Engineer: The target is a tRNA/rRNA methyltransferase SpoU type domain-containing protein from Actinomycetota.

Target sequence: MADKISDPGNLGTILRSAEAAGASAVMLTSGTVDAFSPKVVRASAGAIFNIPVFESVTLEEVASLGFKTWGSSSHQLDKSVDFNAADLSGRVAIVLGNEAHGLSMNTKLDGWLTIQHAGRSESLNVAMAATLLCFEVKRQHNK

Starting minibinder: MSRREEMRAYLSELLSRLAEYLENGDVDDAYEYAIEYISNIDESDRELRVFLIRSVLIYLRRNQ

Co-folded model of the target and the binder:
Amino acid sequence: MADKISDPGNLGTILRSAEAAGASAVMLTSGTVDAFSPKVVRASAGAIFNIPVFESVTLEEVASLGFKTWGSSSHQLDKSVDFNAADLSGRVAIVLGNEAHGLSMNTKLDGWLTIQHAGRSESLNVAMAATLLCFEVKRQHNK
Amino acid sequence: MSRREEMRAYLSELLSRLAEYLENGDVDDAYEYAIEYISNIDESDRELRVFLIRSVLIYLRRNQ
């Protein structure tokens, strides 16, 4: 799920990563950049023709469909789990926040994932985080 | 021509060319053609763009 992703390049790359990892769909909140804009269509490199995209979806609606919702965090939270130690088997939705602000503090999720990094970067680009998390889900589902 | 008939004419043209690429095994060329075709329609016509994108998705799933 993409929540308030604002950059067409980031959304295009998220679509590519989700499609390549075998995700069932990409769901977008109403604050997210238009996935069907020419810029996003081109940036998706054909992925938009192979993965269903649903617009104006809320986190509450995703949870009501039976998905366990996992937010990505660049910081270690008290209740966050390293992404490769979390149980991502079953029906899961990866929730990616705004490039600058992340997810709102009021966001109600079933869990929080941390991607640890050793570099000088303060946080990973949201599309790179999406790639890592989508392929970790794929890895766990293939087991 | 009605709006629906106009959109179906665009779709018919697009799918004819995609079928040719896919028959020849040129999957990457099919995607590039679809991107360019859709990028060359009126940028303000979001309804047509969404219709074509979703129709191509349905078409590709039926041919897997």
């Amino acid at each position: 799920m993409a929540d308030k992703i604002s950059d067409p390049g980031n959304l295009g790359t998220i679509l590519r990563s989700a499609e390549a990892a075998g995700a069932s769909a990409v769901m977008l909140t109403s604050g997210t950049v238009d996935a069907f804009s020419p810029k996003v269509v081109r940036a998706s490199a054909g992925a938009i023709f192979n993965i269903p995209v649903f617009e104006s979806v809320t986190l509450e609606e995703v949870a009501s469909l039976g998905f366990k919702t996992w937010g990505s965090s660049s910081h270690q939270l008290d209740k966050s789990v390293d992404f490769n130690a979390a149980d991502l088997s079953g029906r899961v939705a990866i929730v990616l926040g705004n490039e600058a602000h992340g997810l709102s503090m009021n966001t109600k999720l079933d869990g929080w994932l941390t991607i640890q990094h050793a570099g000088r970067s303060e946080s990973l680009n949201v599309a790179m985080a999406a790639t890592l998390l989508c392929f970790e889900v794929k890895r766990q589902h293939n087991k | 021509m009605s709006r629906r008939e106009e959109m179906r004419a665009y779709l018919s043209e697009l799918l004819s060319r995609l079928a040719e690429y896919l028959e020849n095994g040129d999957v990457d060329d099919a995607y590039e053609y679809a991107i360019e075709y859709i990028s060359n329609i009126d940028e303000s016509d979001r309804e047509l763009r969404v219709f074509l994108i979703r129709s191509v998705l349905i078409y590709l799933r039926r041919n897997q």

Analyst: All structures and binding effects here are computed predictions, not laboratory measurements.

Engineer: Is the variant with E36D and I53H worth synthesizing for tighter binding?

Analyst: No, it is predicted to bind far worse. In the parent, E36 on helix 2 forms a salt bridge with target R42, and I53 on helix 3 sits against target F36, I48 and F49. The variant has no reliable placement. Aspartate may fall short of R42, and histidine may be too polar for that hydrophobic patch.

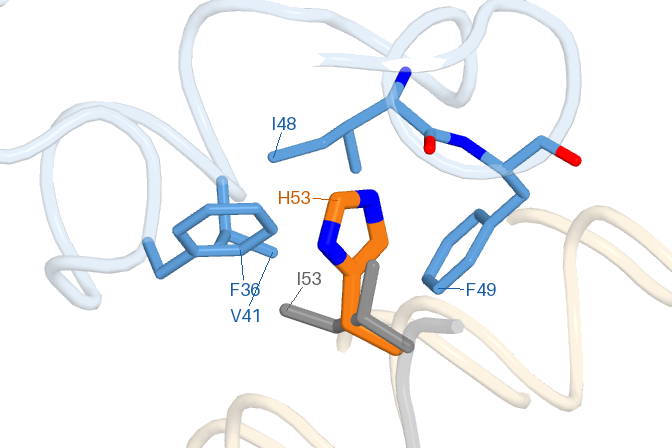
I53H overlaid on the parent's pose, with the old side chain gray, the new one orange, and target F36, V41, I48 and F49 blue. Throughout, dashed lines are the polar contacts of just the one model drawn; the text follows the consensus of the predictions, so the two can differ.

Engineer: What does S39A do to the strength of the complex?

Analyst: It strengthens the modelled complex and becomes the parent. The helix 2 serine only grazes target R42, whereas alanine rests against both P38 and R42. A methyl probably suits the proline ring and arginine's carbon stem better than a hydroxyl does. Binder N40 also gains a hydrogen bond to R42.

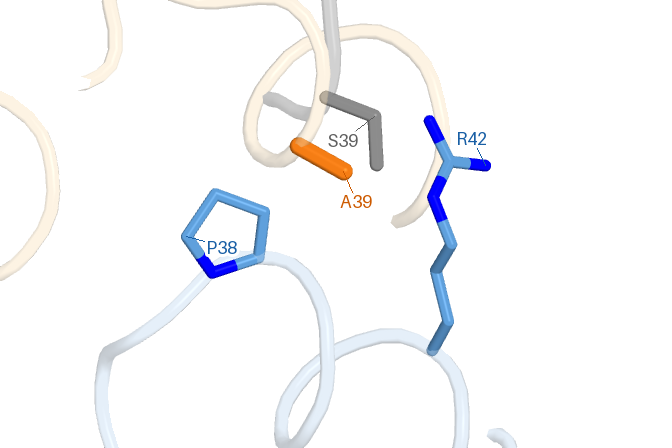
S39A beside target P38 and R42.

Engineer: Could you check whether A39Q, R54I and V56K give the target a stronger partner than the parent?

Analyst: No, a far weaker one is predicted. In the parent, A39 meets target P38 and R42, while on helix 3, R54 only skims the target and V56 touches its F49. The new binding mode is uncertain. Putting a charge against that aromatic ring could be costly, but any of the swaps might contribute.

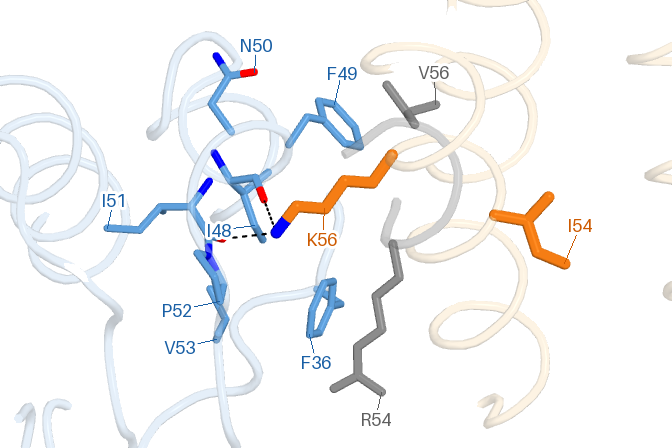
V56K and R54I with target F36, F49 and V53.

Engineer: Is a variant with A39M, L57R and R61K worth making?

Analyst: No, expect weaker binding. M39 adds target V41, and R57 keeps leucine's contacts along target F49 to P52. However, K61 on helix 3 lets go of target P52, binder Y31 loses target G46, and binder I35 loses target R42 and A45. The larger methionine may nudge helix 2 out of place.

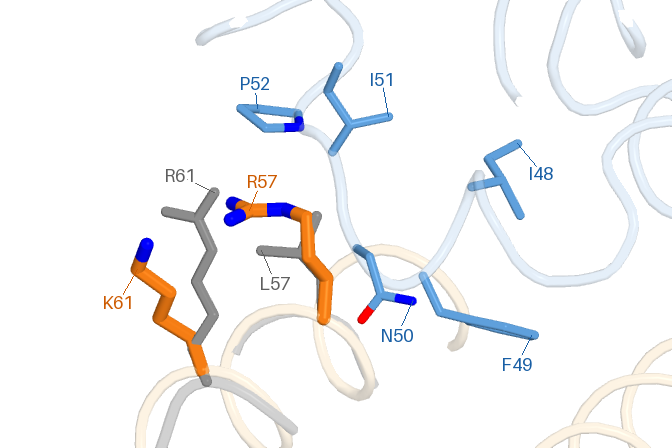
L57R and R61K along target I48 to P52.

Engineer: What do I53V, L57Q and R61K do to the complex?

Analyst: Nothing notable to its predicted strength. Binder V53 still reaches target F36, I48 and F49. Q57 keeps target F49 and trades its other packing for hydrogen bonds to the backbone of target I48 and I51. K61 loses target P52, while binder I35 and E43 pick up target V41 and P38, respectively. Gains and losses may cancel.

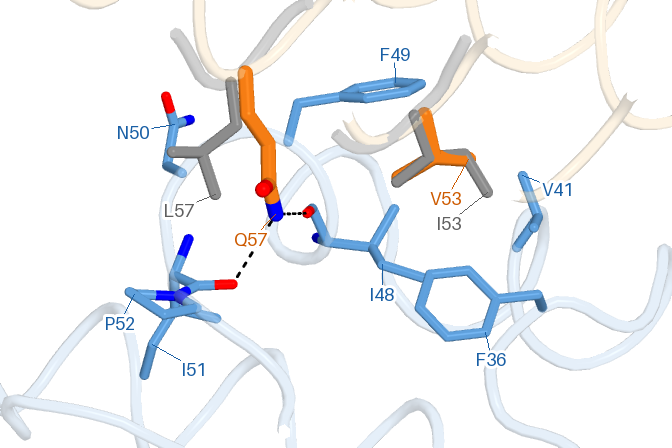
L57Q and I53V with target F36, I48, F49 and I51.

Engineer: Does L57Q alone make a stronger partner?

Analyst: No, an equivalent one in the prediction. The same backbone bonds appear, binder E43 gains target P38, and binder R61 slips off target P52. Polar groups must shed water to pair up, which may be why the new bonds only match leucine's packing.

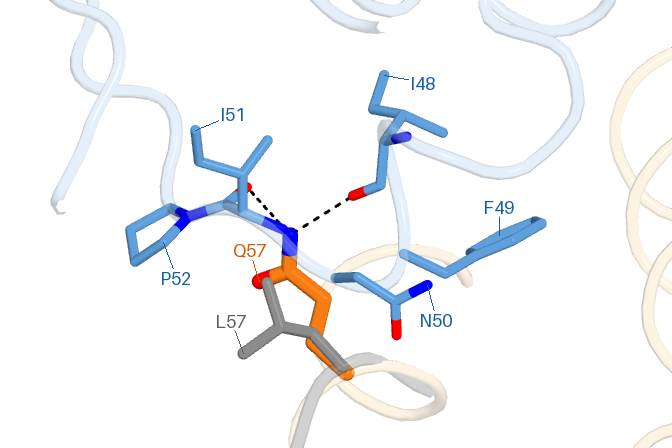
L57Q beside target I48, F49 and I51.

Engineer: Should I synthesize the variant with E36V, R49A and L57S?

Analyst: No, its predicted binding is far worse, with no dependable pose. The swaps remove the acid that pairs with target R42, the helix 3 arginine that bonds to target F36's backbone and touches P38, and the leucine covering target F49 to P52. Their separate costs are unknown.

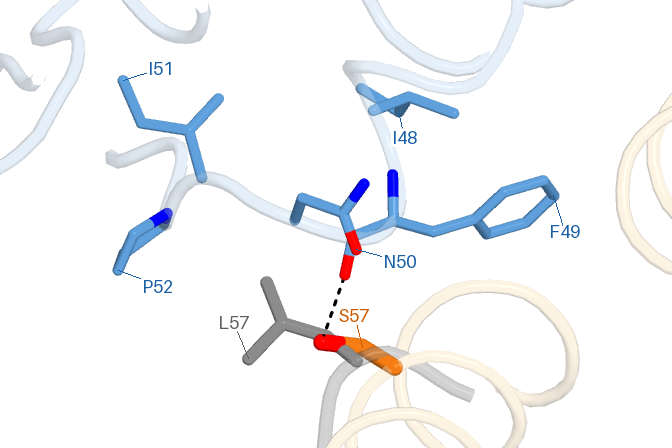
L57S along target I48 to P52.

Engineer: How does L57I affect the strength of the complex?

Analyst: It weakens the modelled complex. Leucine spans target F49, N50, I51 and P52, but isoleucine reaches only F49, and binder R61 loses P52 too. New contacts from binder I35 and E43 apparently don't compensate. Branching closer to the backbone seems to be the wrong shape here, despite similar hydrophobicity.

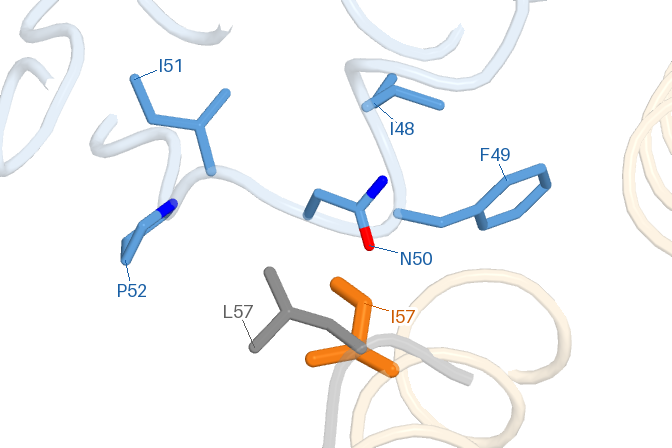
L57I beside target F49, N50, I51 and P52.

Engineer: Could you check whether R4E, I38V and R46K make a stronger partner?

Analyst: Yes, a stronger one is predicted, and all three carry forward. V38 on helix 2 keeps target F49 and adds V41, though binder I35 loses F49. K46 on helix 3 preserves the salt bridges to target D34 and E55 and adds contact with F36. Position 4 on helix 1 has no lasting target contact either way. The smaller side chains may fit better, but no swap is isolated.

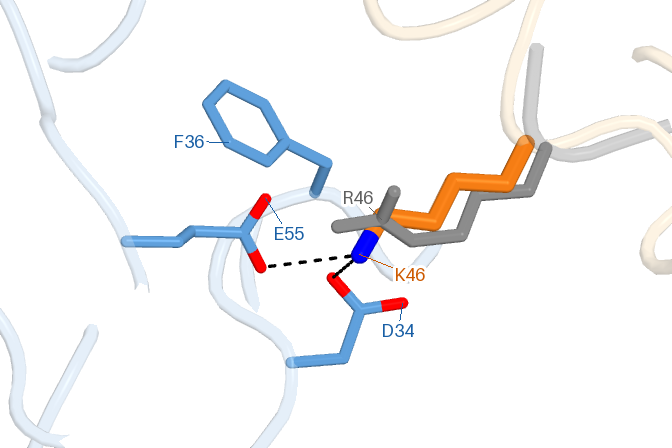
R46K with target D34, F36 and E55.

Engineer: Is A34L worth synthesizing?

Analyst: Probably not; predicted binding looks unchanged. Alanine and leucine at this helix 2 position both touch only target F49, so the extra bulk finds no new partner.

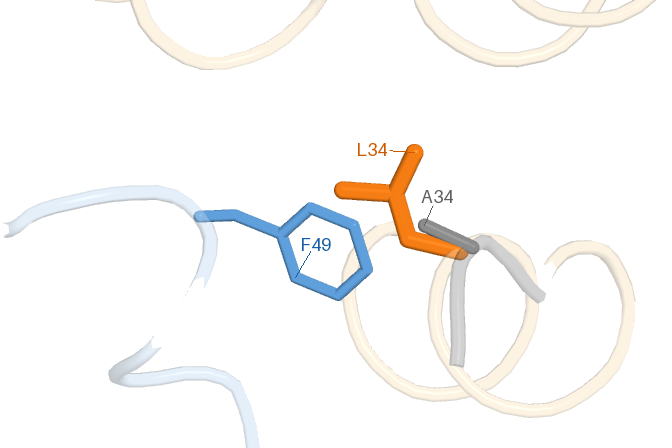
A34L beside target F49.

Engineer: What do Y31Q, E36T and R49K do to binding?

Analyst: They weaken it sharply in the prediction, leaving the pose unresolved. The parent's Y31 on helix 2 lies against target G46, F49 and N50 and hydrogen-bonds to N50. Its E36 pairs with target R42, and its R49 touches target P38. Losing both the ring and the acid plausibly loosens helix 2.

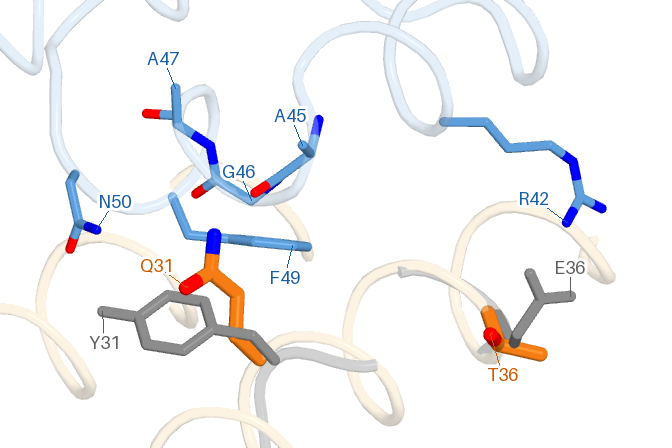
Y31Q and E36T overlaid on the parent's pose, with target R42, G46, F49 and N50.

Engineer: Would A34S, E36Y and L60N give the target a stronger partner?

Analyst: No, a much weaker one is expected. S34 still touches target F49. On helix 3, N60 turns a glancing contact into hydrogen bonds with target N50 and the F49 backbone. But Y36 gives up the salt bridge to target R42, binder N40 loses R42 as well, and binder Y31 loses F49. Releasing R42 probably outweighs the new bonds.

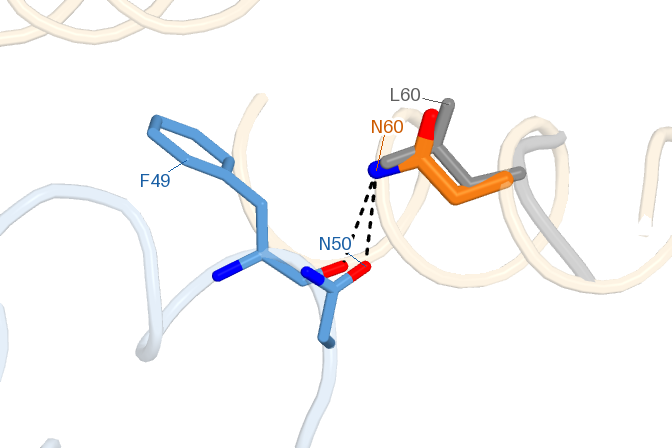
L60N beside target F49 and N50.

Engineer: Is the variant with L48M and I53V worth making?

Analyst: Yes, it is predicted to bind more tightly and becomes the parent. Binder V53 keeps isoleucine's contacts with target F36, I48 and F49, while binder position 48, also on helix 3, has no stable target contact before or after. Binder R49 gains a salt bridge to target D34, and binder K46 loses F36. The helix may settle differently, though neither swap can take sole credit.

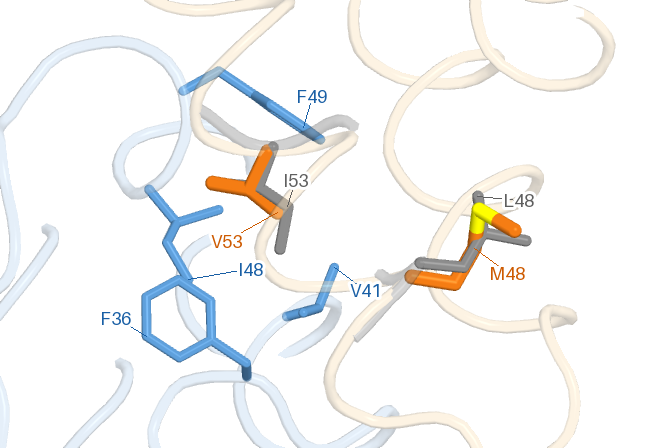
I53V and L48M with target F36, V41, I48 and F49.

Engineer: What do I35W, L60Y and Q64H do to the complex?

Analyst: They greatly weaken predicted binding, and no trustworthy pose emerges. The parent's I35 on helix 2 nestles among target V41, R42, A45 and G46, whereas L60 hardly reaches the target and the terminal Q64 has no consistent contact. Crowding by tryptophan is my main suspect.

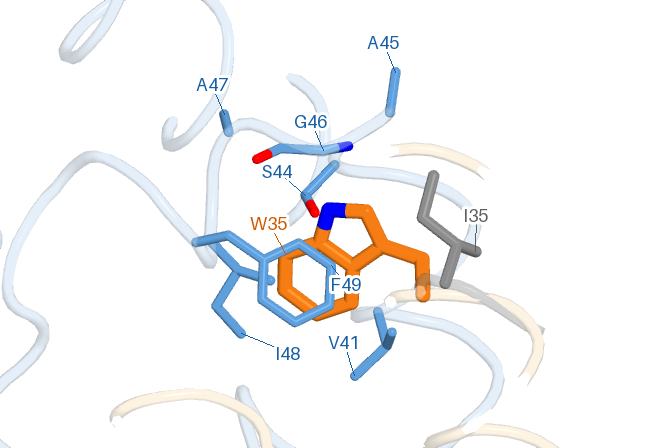
I35W overlaid on the parent's pose, with target V41, A45, G46 and F49.

Engineer: Does I35W by itself make a stronger partner?

Analyst: No, a far weaker one is predicted, so this swap is damaging alone. Tryptophan keeps target V41 and reaches P38 but loses R42, A45 and G46. Its large ring probably cannot fit where isoleucine sits.

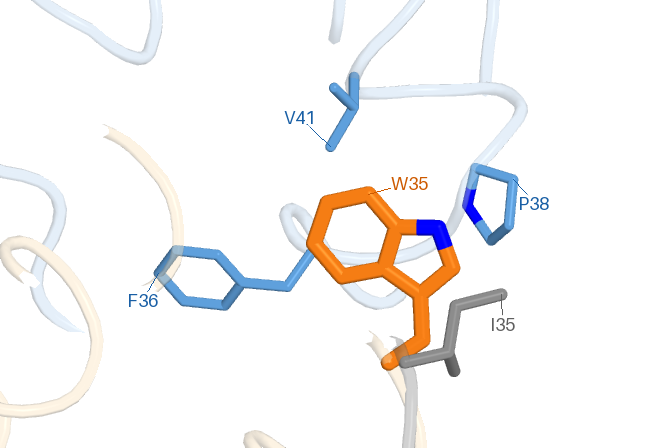
I35W with the parent overlaid on the new pose, beside target F36, P38 and V41.

Engineer: Would A9M, I35V and L57Q be worth synthesizing together?

Analyst: Probably not; computed binding is about the same. Position 9 on helix 1 remains without a steady target contact. V35 keeps target V41 and R42 and exchanges A45 and G46 for F49. Q57 again trades packing for backbone hydrogen bonds, and binder R61 loses target P52.

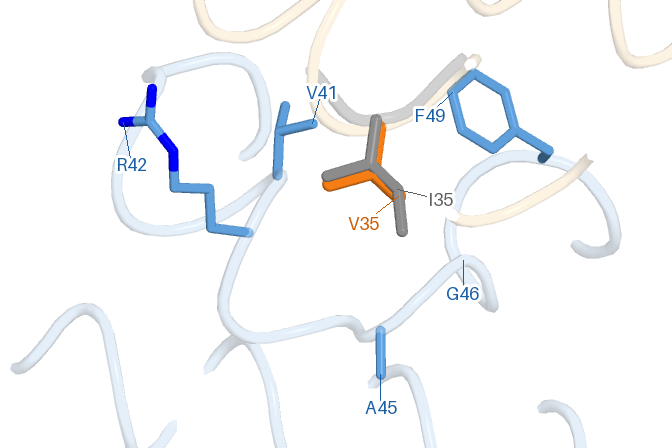
I35V with target V41, R42, A45, G46 and F49.

Engineer: What do A34K and K46E do to binding strength?

Analyst: They reduce it severely in the prediction, and the binder has no clear placement. The parent's K46 pairs with target D34 and E55, which would likely repel a glutamate. A34K also puts a charge where alanine meets target F49, so both swaps could hurt.

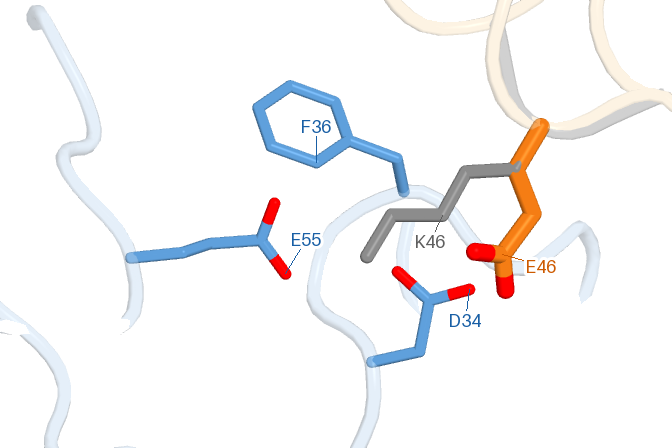
K46E overlaid on the parent's pose, with target D34, F36 and E55.

Engineer: Could you check whether I35V alone makes a stronger partner?

Analyst: No, it is predicted to be equivalent. Valine again holds target V41 and R42 and gains F49 in place of A45 and G46. This site appears to tolerate a little trimming far better than a big ring.

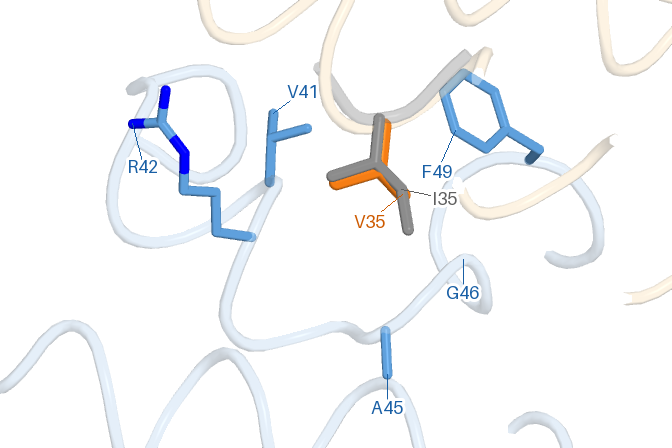
I35V among target V41, R42, A45, G46 and F49.

Engineer: Is the variant with N40Q and R54V worth synthesizing?

Analyst: No, expect far worse binding. The parent's N40 on helix 2 hydrogen-bonds to target R42, and its R54 now bonds to the backbone of target V53. Neither replacement holds a contact. Glutamine's extra length may misplace the amide, and valine's side chain cannot hydrogen-bond, but which loss matters more is unclear.

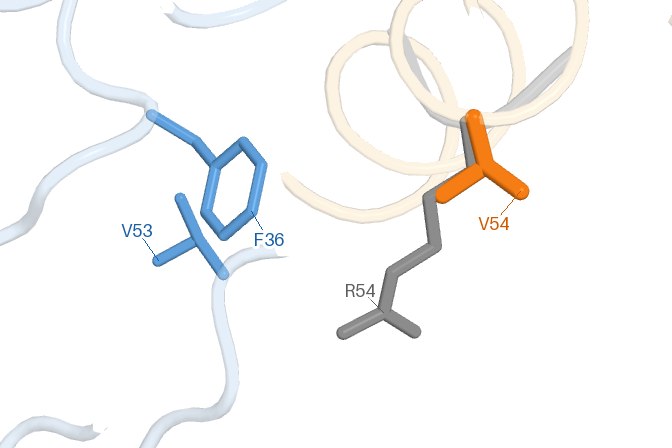
R54V with target F36 and V53.

Engineer: Which design is best overall?

Analyst: The one carrying R4E, I38V, S39A, R46K, L48M and I53V. It is predicted to bind far better than the start, with a confidently modelled interface.

Final sequence: MSREEEMRAYLSELLSRLAEYLENGDVDDAYEYAIEYVANIDESDKEMRVFLVRSVLIYLRRNQ

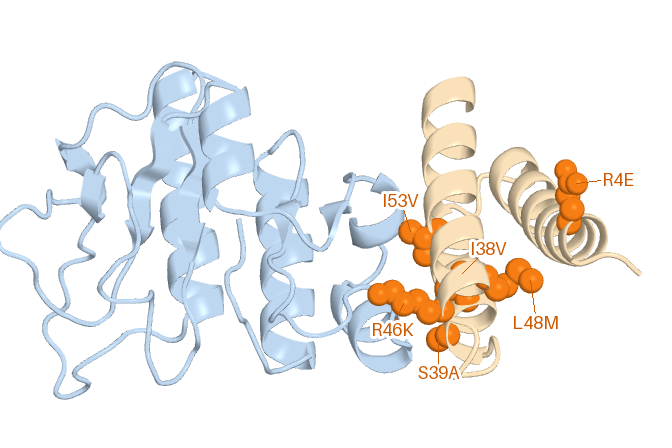
The final complex, with the target pale blue, the binder pale orange and side chains changed from the start as orange spheres.

Engineer: What does this target want from a binder?

Analyst: The predictions favor compact hydrophobic side chains over target F36, V41, I48 and F49, supplied by binder A34, I35, V38, V50, V53 and V56. They favor alanine at binder position 39, isoleucine or valine at 35, and leucine or glutamine at 57.

Around that core, they favor matched polar groups: binder E36 and N40 at target R42, binder K46 and R49 at the acidic patch of target D34 and E55, binder Y31 at target N50, and binder R54 at target V53's backbone. That support comes from combined swaps, so each role is less certain.

They argue against tryptophan at binder position 35 and isoleucine at 57 and, more tentatively, against replacing E36, putting an acid at 46, or placing lysine against target F49.